The binder covers a surface of an MPN domain-containing protein from Chloroflexota where a helix, bearing both aromatic and charged side chains, lies among several loops. The binder is an 88-residue minibinder that faces this surface with two helices and the loop joining them. Nothing here comes from a binding experiment: every structure and every effect is a prediction.

Target sequence: MLTIPKTLFDKMTRHLEAGYPYEACGILIGEVDDPIRPHDRRVHDVILVANAWDEVNERESQHNRYLISPDEYVKADREASKRGLDIVGVFHSHPDHPSQPSEMDRSQAWPGISYVIVSVCDGKVTTVQSWLLRSERDAFEEEPLVIGLAT

Starting binder sequence: MRRRRRSRSSRRARRREREALRAFVRARRRFLRHVQYIEIYGLQAEEGHFDPSEVVEYALYSFAEAIADLARLIAARRERRREREERR

Predicted starting complex, target first:
């Protein structure tokens, strides 16, 4: 289960809508319930990143692909560590497509974190789903996404 | 009285070992994620744009952290074993 405060959920979805018609992405930092057998993740902050796909690949591919640069990856991990947190998730948008993971999403997946996929149709968020890659790396399984009240 | 004192010592030793295990597992997961990021990034970047050097250096620091946590776990297990042996 992934839990995210409403204010951070809105920060994430605004960033993803602003990237339409291209895929936009970012990193979720927070905490897990048990590092040995992680089951529940709570988001403490949303790290907005630029989609680096066009920096290393042709621009047109950003309609269905994203990439987090080395600089942004290290920056996010350092921020998490400084606060005693972990990277607990990655989020990205599917412009004009369902919030289900693609084969590209599976091939890019980092182990043991939540993948939040947001469908942005005609510039507006329509569906939001959270996914976990199985330990065999062969498929994603949907997990509950809980949007909490801001405190 | 000896039983109560042993009980407190045993709980502290188990707690320290459990904490060391959690630290090691967390550090190992971070290191393995850095390695996987380097591999995935290299597969996705166009030829000539791949430069993982910042992440590679960062991963080396994470590896050293994992080794330090493993050493602490080993030390915690040795201490727990010595405490059991001293009670015999």

Each round edits the current lead, initially the starting binder, and is compared with it. Edited residues always belong to the binder, and target residues are marked as such.

## Round 1: His34Asn

His34, in the first helix, hydrogen-bonds to target Tyr73 and rests against both that ring and target Asp77. Replacing it with asparagine is expected to hurt. Asn34 preserves the bond and the contact with Tyr73 but no longer packs against Asp77. The smaller amide probably fills this space less well than the histidine ring, and His34 stays.

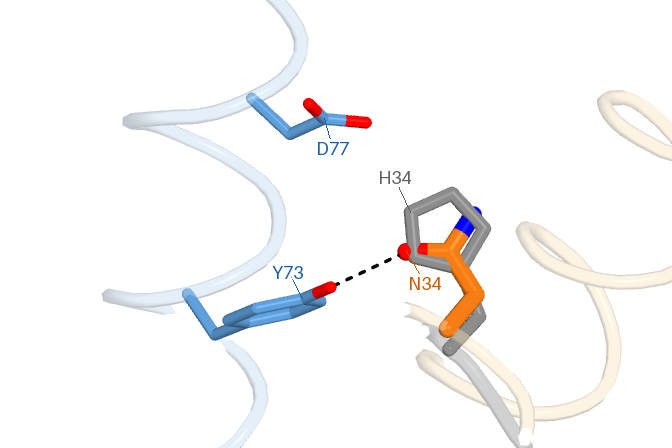
His34Asn beside target Tyr73 and Asp77, with the old side chain in gray, the new one in orange and target residues in blue. Dashes in these pictures mark polar contacts in a single prediction; some don't hold up in repeat predictions, and the text doesn't count them.

## Round 2: Tyr41Gln

Farther along the first helix, Tyr41 lies against target Leu67 and Pro70. The glutamine variant is predicted to bind worse. Gln41 still meets Leu67 and finds a hydrogen bond to the backbone of target Gln108, but it leaves Pro70. Aromatic rings pack well on proline, and the new polar contact apparently cannot make up for that loss. The tyrosine is retained.

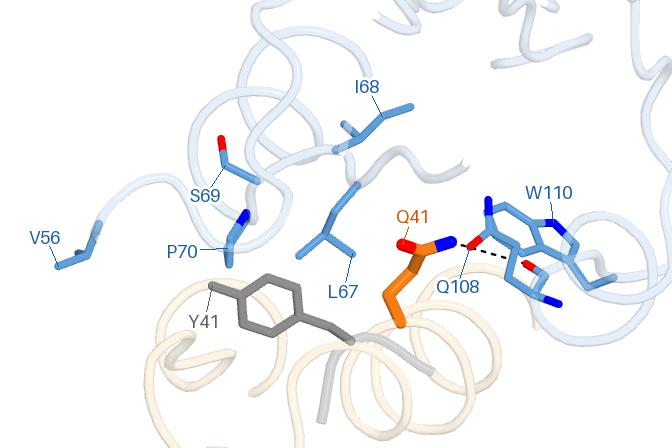
Tyr41Gln with target residues including Leu67, Pro70 and Gln108.

## Round 3: Glu54Asn

Glu54, in the second helix, touches target Val74 and sits near the like charge of target Asp71. With asparagine here, the calculation shows no real preference. Asn54 turns the potential repulsion into a hydrogen bond with Asp71 while giving up the Val74 contact. These effects may cancel, and the current lead is unchanged.

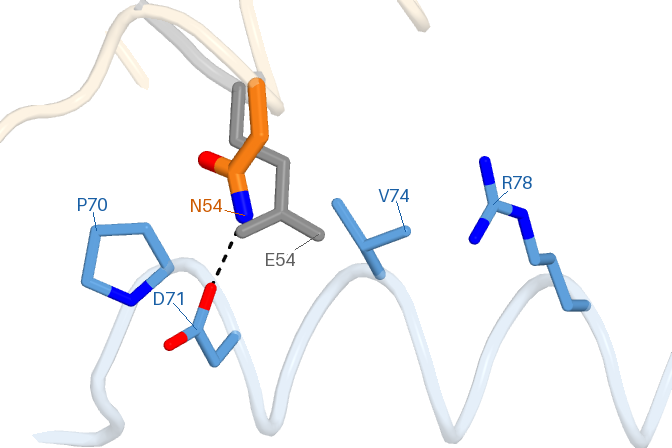
Glu54Asn near target Pro70, Asp71, Val74 and Arg78.

## Round 4: His34Tyr

This edit puts a larger ring in place of the histidine that contacts target Tyr73 and Asp77. It is strongly disfavored by the calculation. No reliable binding arrangement emerges, so there are no new contacts to read. Together with the asparagine result, this suggests a close fit that suits histidine's size and polar nitrogens. His34 remains.

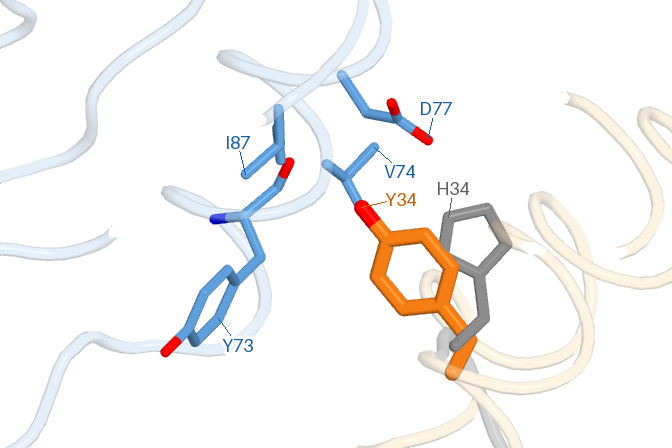
His34Tyr with target Tyr73, Val74, Asp77 and Ile87.

## Round 5: Tyr37Ile/Gln44Trp/Glu46Tyr

Tyr37, in the first helix, hydrogen-bonds to the backbone of target Ile68 and Ser69 while packing against target Pro70, Tyr73 and Trp110. Gln44, near the end of that helix, touches target Leu67 and Gln108, and Glu46 in the loop only grazes target Val56 and Asn57. The combination is computed to be highly unfavorable and is dropped.

Ile37 keeps the nonpolar contacts but has no hydroxyl for the backbone bonds. Trp44 lies against target Trp53, Val56 and Leu67, Tyr46 finds no stable partner, and binder His34 loses its hydrogen bond. The missing polar bonds are a plausible cause, though the blame cannot be assigned to any one edit.

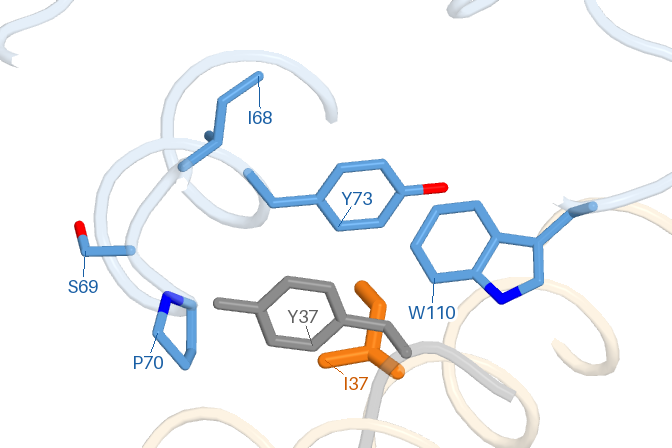
Tyr37Ile among target Ile68, Ser69, Pro70, Tyr73 and Trp110.

## Round 6: Arg29Met

From the first helix, Arg29 hydrogen-bonds to the backbone of target Pro35 and leans on target Pro38. Predicted binding is about the same with methionine. Met29 settles against target Pro111 instead, and binder Arg26 picks up contact with Pro35. New packing seems to offset the lost interactions, and the current lead keeps its arginine.

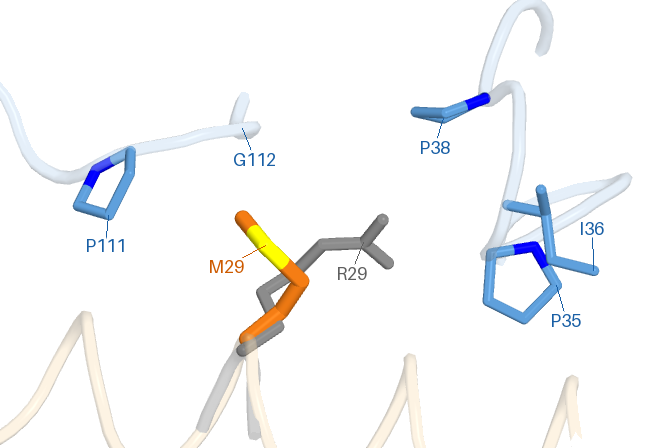
Arg29Met with target residues including Pro35, Pro38 and Pro111.

## Round 7: Val25Ile

Val25, a turn earlier, contacts target Pro35 and Ile36. Enlarging it to isoleucine is expected neither to help nor to hurt. Ile25 packs against Ile36 alone, so the extra carbon brings no new partner. Either branched side chain appears adequate for this nonpolar loop, and valine stays.

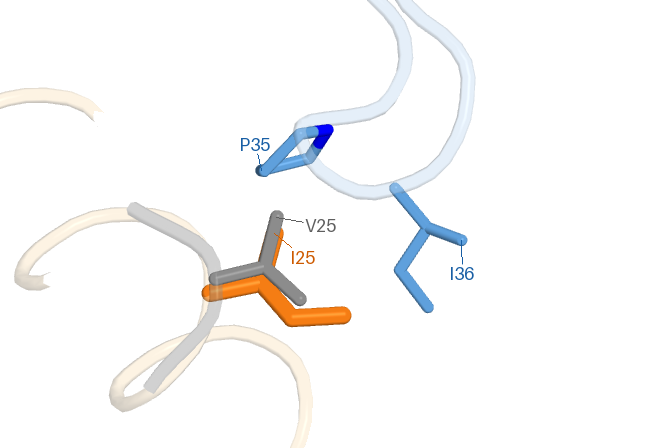
Val25Ile next to target Pro35 and Ile36.

## Round 8: Arg22Ala

Arg22, also in the first helix, rests on the same target pair, Pro35 and Ile36. Trimming it to alanine makes little computed difference. Ala22 still touches both, while binder Arg18 forms a salt bridge with target Asp34 and packs against Ile36. The long side chain may be dispensable because a neighbor can step in. The edit is not carried forward.

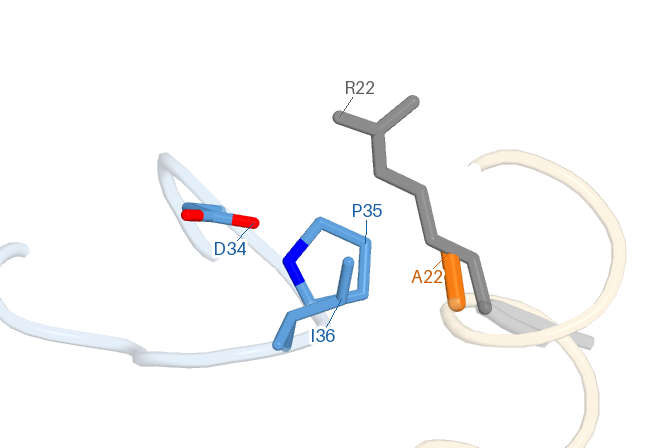
Arg22Ala facing target Asp34, Pro35 and Ile36.

## Round 9: Arg26Asn/His34Phe/Tyr58Thr

Arg26, in the first helix, makes a salt bridge with target Asp86 and a hydrogen bond to the backbone of target Leu85. His34 bonds to target Tyr73. Tyr58, in the second helix, lies along target Val74, Asp77 and Arg78, hydrogen-bonding to Asp77 and the Arg78 backbone.

This variant is predicted to bind far worse, and it is discarded. The model cannot place it with confidence. Removing a charge, a polar ring and a broad aromatic contact together probably costs too much, but their separate shares are unknown.

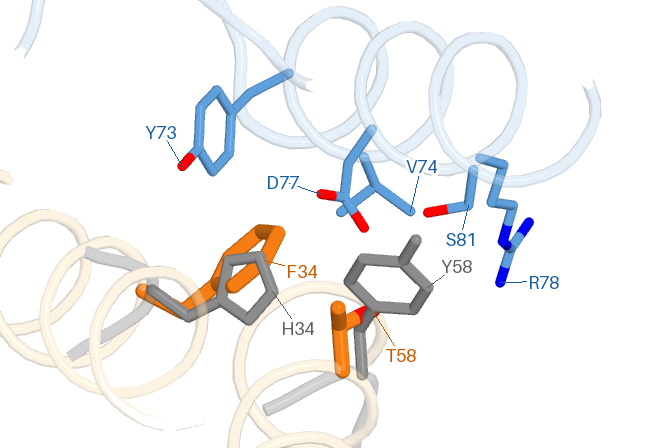
Tyr58Thr and His34Phe with target Tyr73, Val74, Asp77, Arg78 and Ser81.

## Round 10: Glu46Gln

Glu46, in the connecting loop, only brushes target Val56 and Asn57. Removing its charge is computed to be roughly neutral. Gln46 has no persistent contact with the target, which fits a position that contributes little in this design. The glutamate is kept.

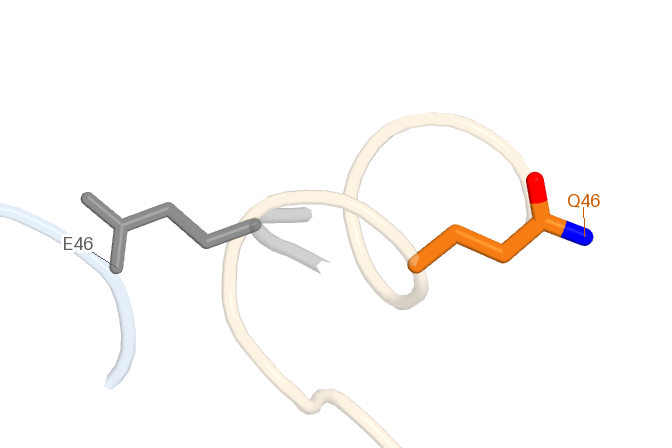
Glu46Gln, with the old binder laid onto the new pose and no target residue close enough to be drawn.

## Round 11: Val55Leu

Val55, in the second helix, packs against target Pro70 and Tyr73. Leucine at this position is favored by the calculation, and the variant becomes the current lead.

Leu55 itself makes only light contact with target Pro70, Tyr73 and Val74, so its own contacts do not explain the gain. Binder Tyr41, however, now also reaches target Val56 and Ser69, while binder Tyr58 loses its bond to the backbone of target Arg78. Leucine generally suits a helix better than valine does, and it may subtly change how the binder sits.

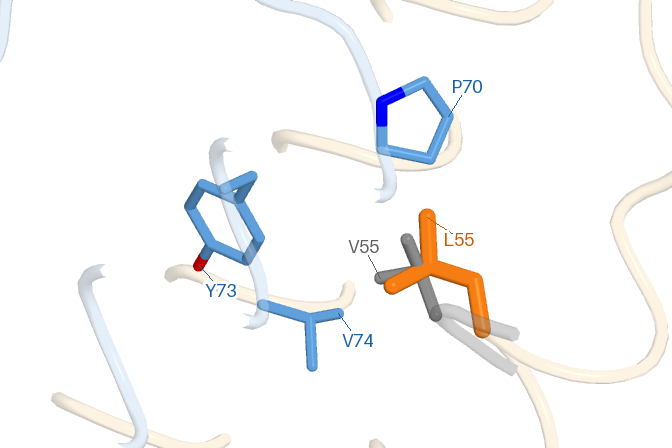
Val55Leu beside target Pro70, Tyr73 and Val74.

## Round 12: Leu21Phe/Arg30Phe/Phe50Trp

In the first helix, Leu21 touches target Ile36 and Arg30 forms a salt bridge with target Asp77. Phe50, in the loop, contacts target Pro70. Making all three substitutions is expected to hurt badly, and the current lead stands. No dependable complex is predicted. Phenylalanine cannot replace the charge pairing with Asp77, and the bulkier rings may crowd the interface, but neither idea is tested alone.

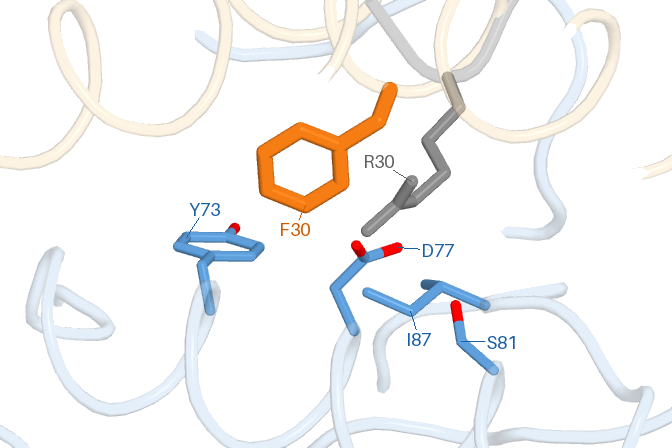
Arg30Phe with target Tyr73, Asp77, Ser81 and Ile87.

## Round 13: Tyr37Gln

Tyr37 is now edited alone. Its hydroxyl bonds to the backbone of target Ile68 and Ser69, and its ring contacts target Pro70, Tyr73 and Trp110. The calculation disfavors glutamine. Gln37 stays against Tyr73 and Trp110 and hydrogen-bonds to the latter, but it loses Pro70 and the backbone bonds. Tyrosine probably suits the site because one rigid side chain supplies both packing and a well-placed hydroxyl. It is retained.

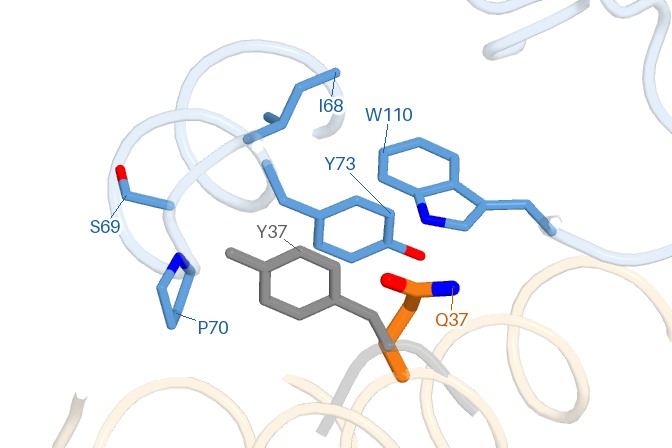
Tyr37Gln among target Ile68, Ser69, Pro70, Tyr73 and Trp110.

## Round 14: Leu21Asn/Tyr37Gly/Glu46Gln

Leu21 rests on target Ile36, and Tyr37 makes the contacts just described. In the current lead, Glu46 has a backbone-to-backbone hydrogen bond with target Val56, touches target Asn57 and forms a salt bridge with target Arg59. Changing the three together is computed to be unfavorable, so none is adopted.

Asn21 merely skims target Pro35, Gly37 hardly reaches target Trp110, and Gln46 has no lasting partner. The binder also shifts, with its Arg29 replacing Arg26 in the salt bridge to target Asp86. Losing the tyrosine likely contributes, given round 13, although the other edits may matter too.

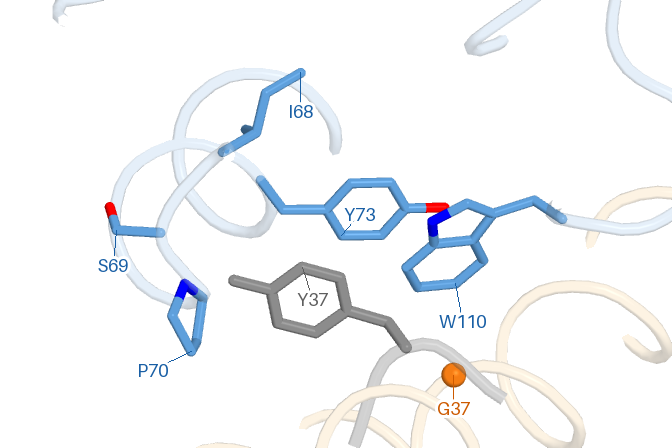
Tyr37Gly with target Ile68, Ser69, Pro70, Tyr73 and Trp110.

## Round 15: Arg33Val/Tyr41Ser/His49Val

Arg33, in the first helix, pairs its charge with target Asp77, hydrogen-bonds to target Tyr73 and packs against target Ile87 and Trp110. Tyr41 covers target Val56 and the stretch from Leu67 to Pro70, while His49 in the loop touches target Val56. Much worse binding is predicted for this trio, which is set aside.

Val33 retains only Trp110, Ser41 scarcely meets Pro70, and Val49 moves to target Glu55. Shortening these side chains removes both polar bonds and broad packing. That plausibly explains the size of the loss, without showing which edit matters most.

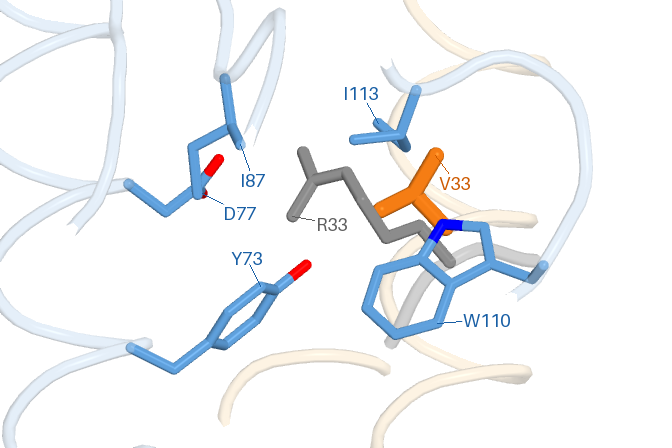
Arg33Val near target Tyr73, Asp77, Ile87, Trp110 and Ile113.

## Round 16: Gln36Phe/Ala45Val/Tyr61Glu

Gln36, in the first helix, contacts target Pro111, and Ala45 in the loop contacts target Val56. Tyr61, in the second helix, has no consistent target partner. Together these edits are expected to help, and all three enter the current lead.

Phe36 packs against Pro111 and extends to target Arg137, Val45 stays on Val56, and Glu61 remains without a steady contact. Binder His34 also gains a hydrogen bond to target Asp77, though binder Tyr41 gives up target Val56 and Ser69. An aromatic ring suits proline and arginine neighbors, and valine offers more nonpolar surface than alanine, but no edit can be credited individually.

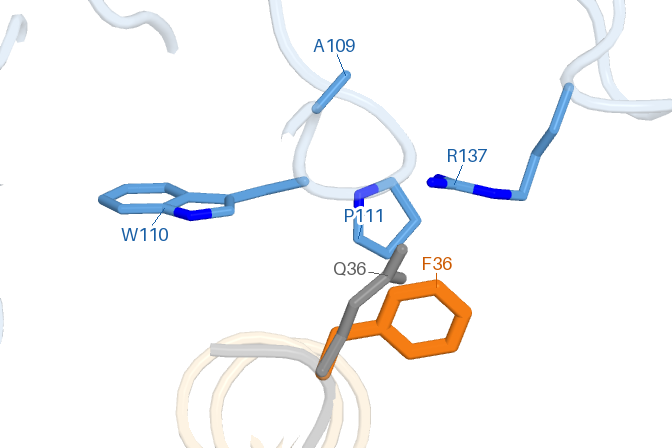
Gln36Phe with target Ala109, Trp110, Pro111 and Arg137.

## What this target wants from a binder

The best design overall carries Gln36Phe/Ala45Val/Val55Leu/Tyr61Glu. It is predicted to bind better than the starting binder, with a confidently modelled interface.

Final binder sequence: MRRRRRSRSSRRARRREREALRAFVRARRRFLRHVFYIEIYGLQVEEGHFDPSELVEYALESFAEAIADLARLIAARRERRREREERR

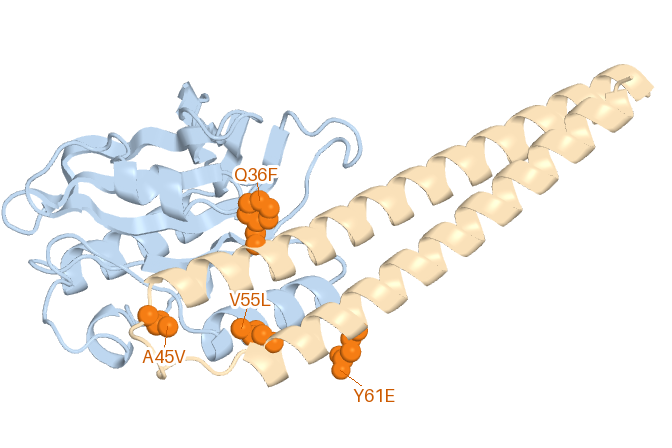
The whole final complex, with the target in pale blue, the binder in pale orange and side chains that differ from the start as orange spheres.

The predictions favor a first helix that matches ring shape with hydrogen bonding. The clearest evidence comes from single edits. Binder position 34 prefers histidine beside target Tyr73 and Asp77. Position 37 prefers tyrosine, reaching the target's backbone at Ile68 and Ser69, and position 41 prefers an aromatic ring against target Leu67 and Pro70. In the second helix, leucine is favored over valine at position 55.

Around this core, the model places binder Arg30, Arg33 and Tyr58 on target Asp77, and binder Arg26 on target Asp86. Keeping these looks prudent, although they are only ever replaced in groups. Support for Phe36, Val45 and Glu61 is likewise collective. Binder positions 22, 25, 29 and 54 tolerate the substitutions tried, as does position 46 in the starting design.

The predictions argue against shrinking or enlarging His34, trading Tyr37 or Tyr41 for a smaller side chain, and stripping away the positive charges that face the target's aspartates.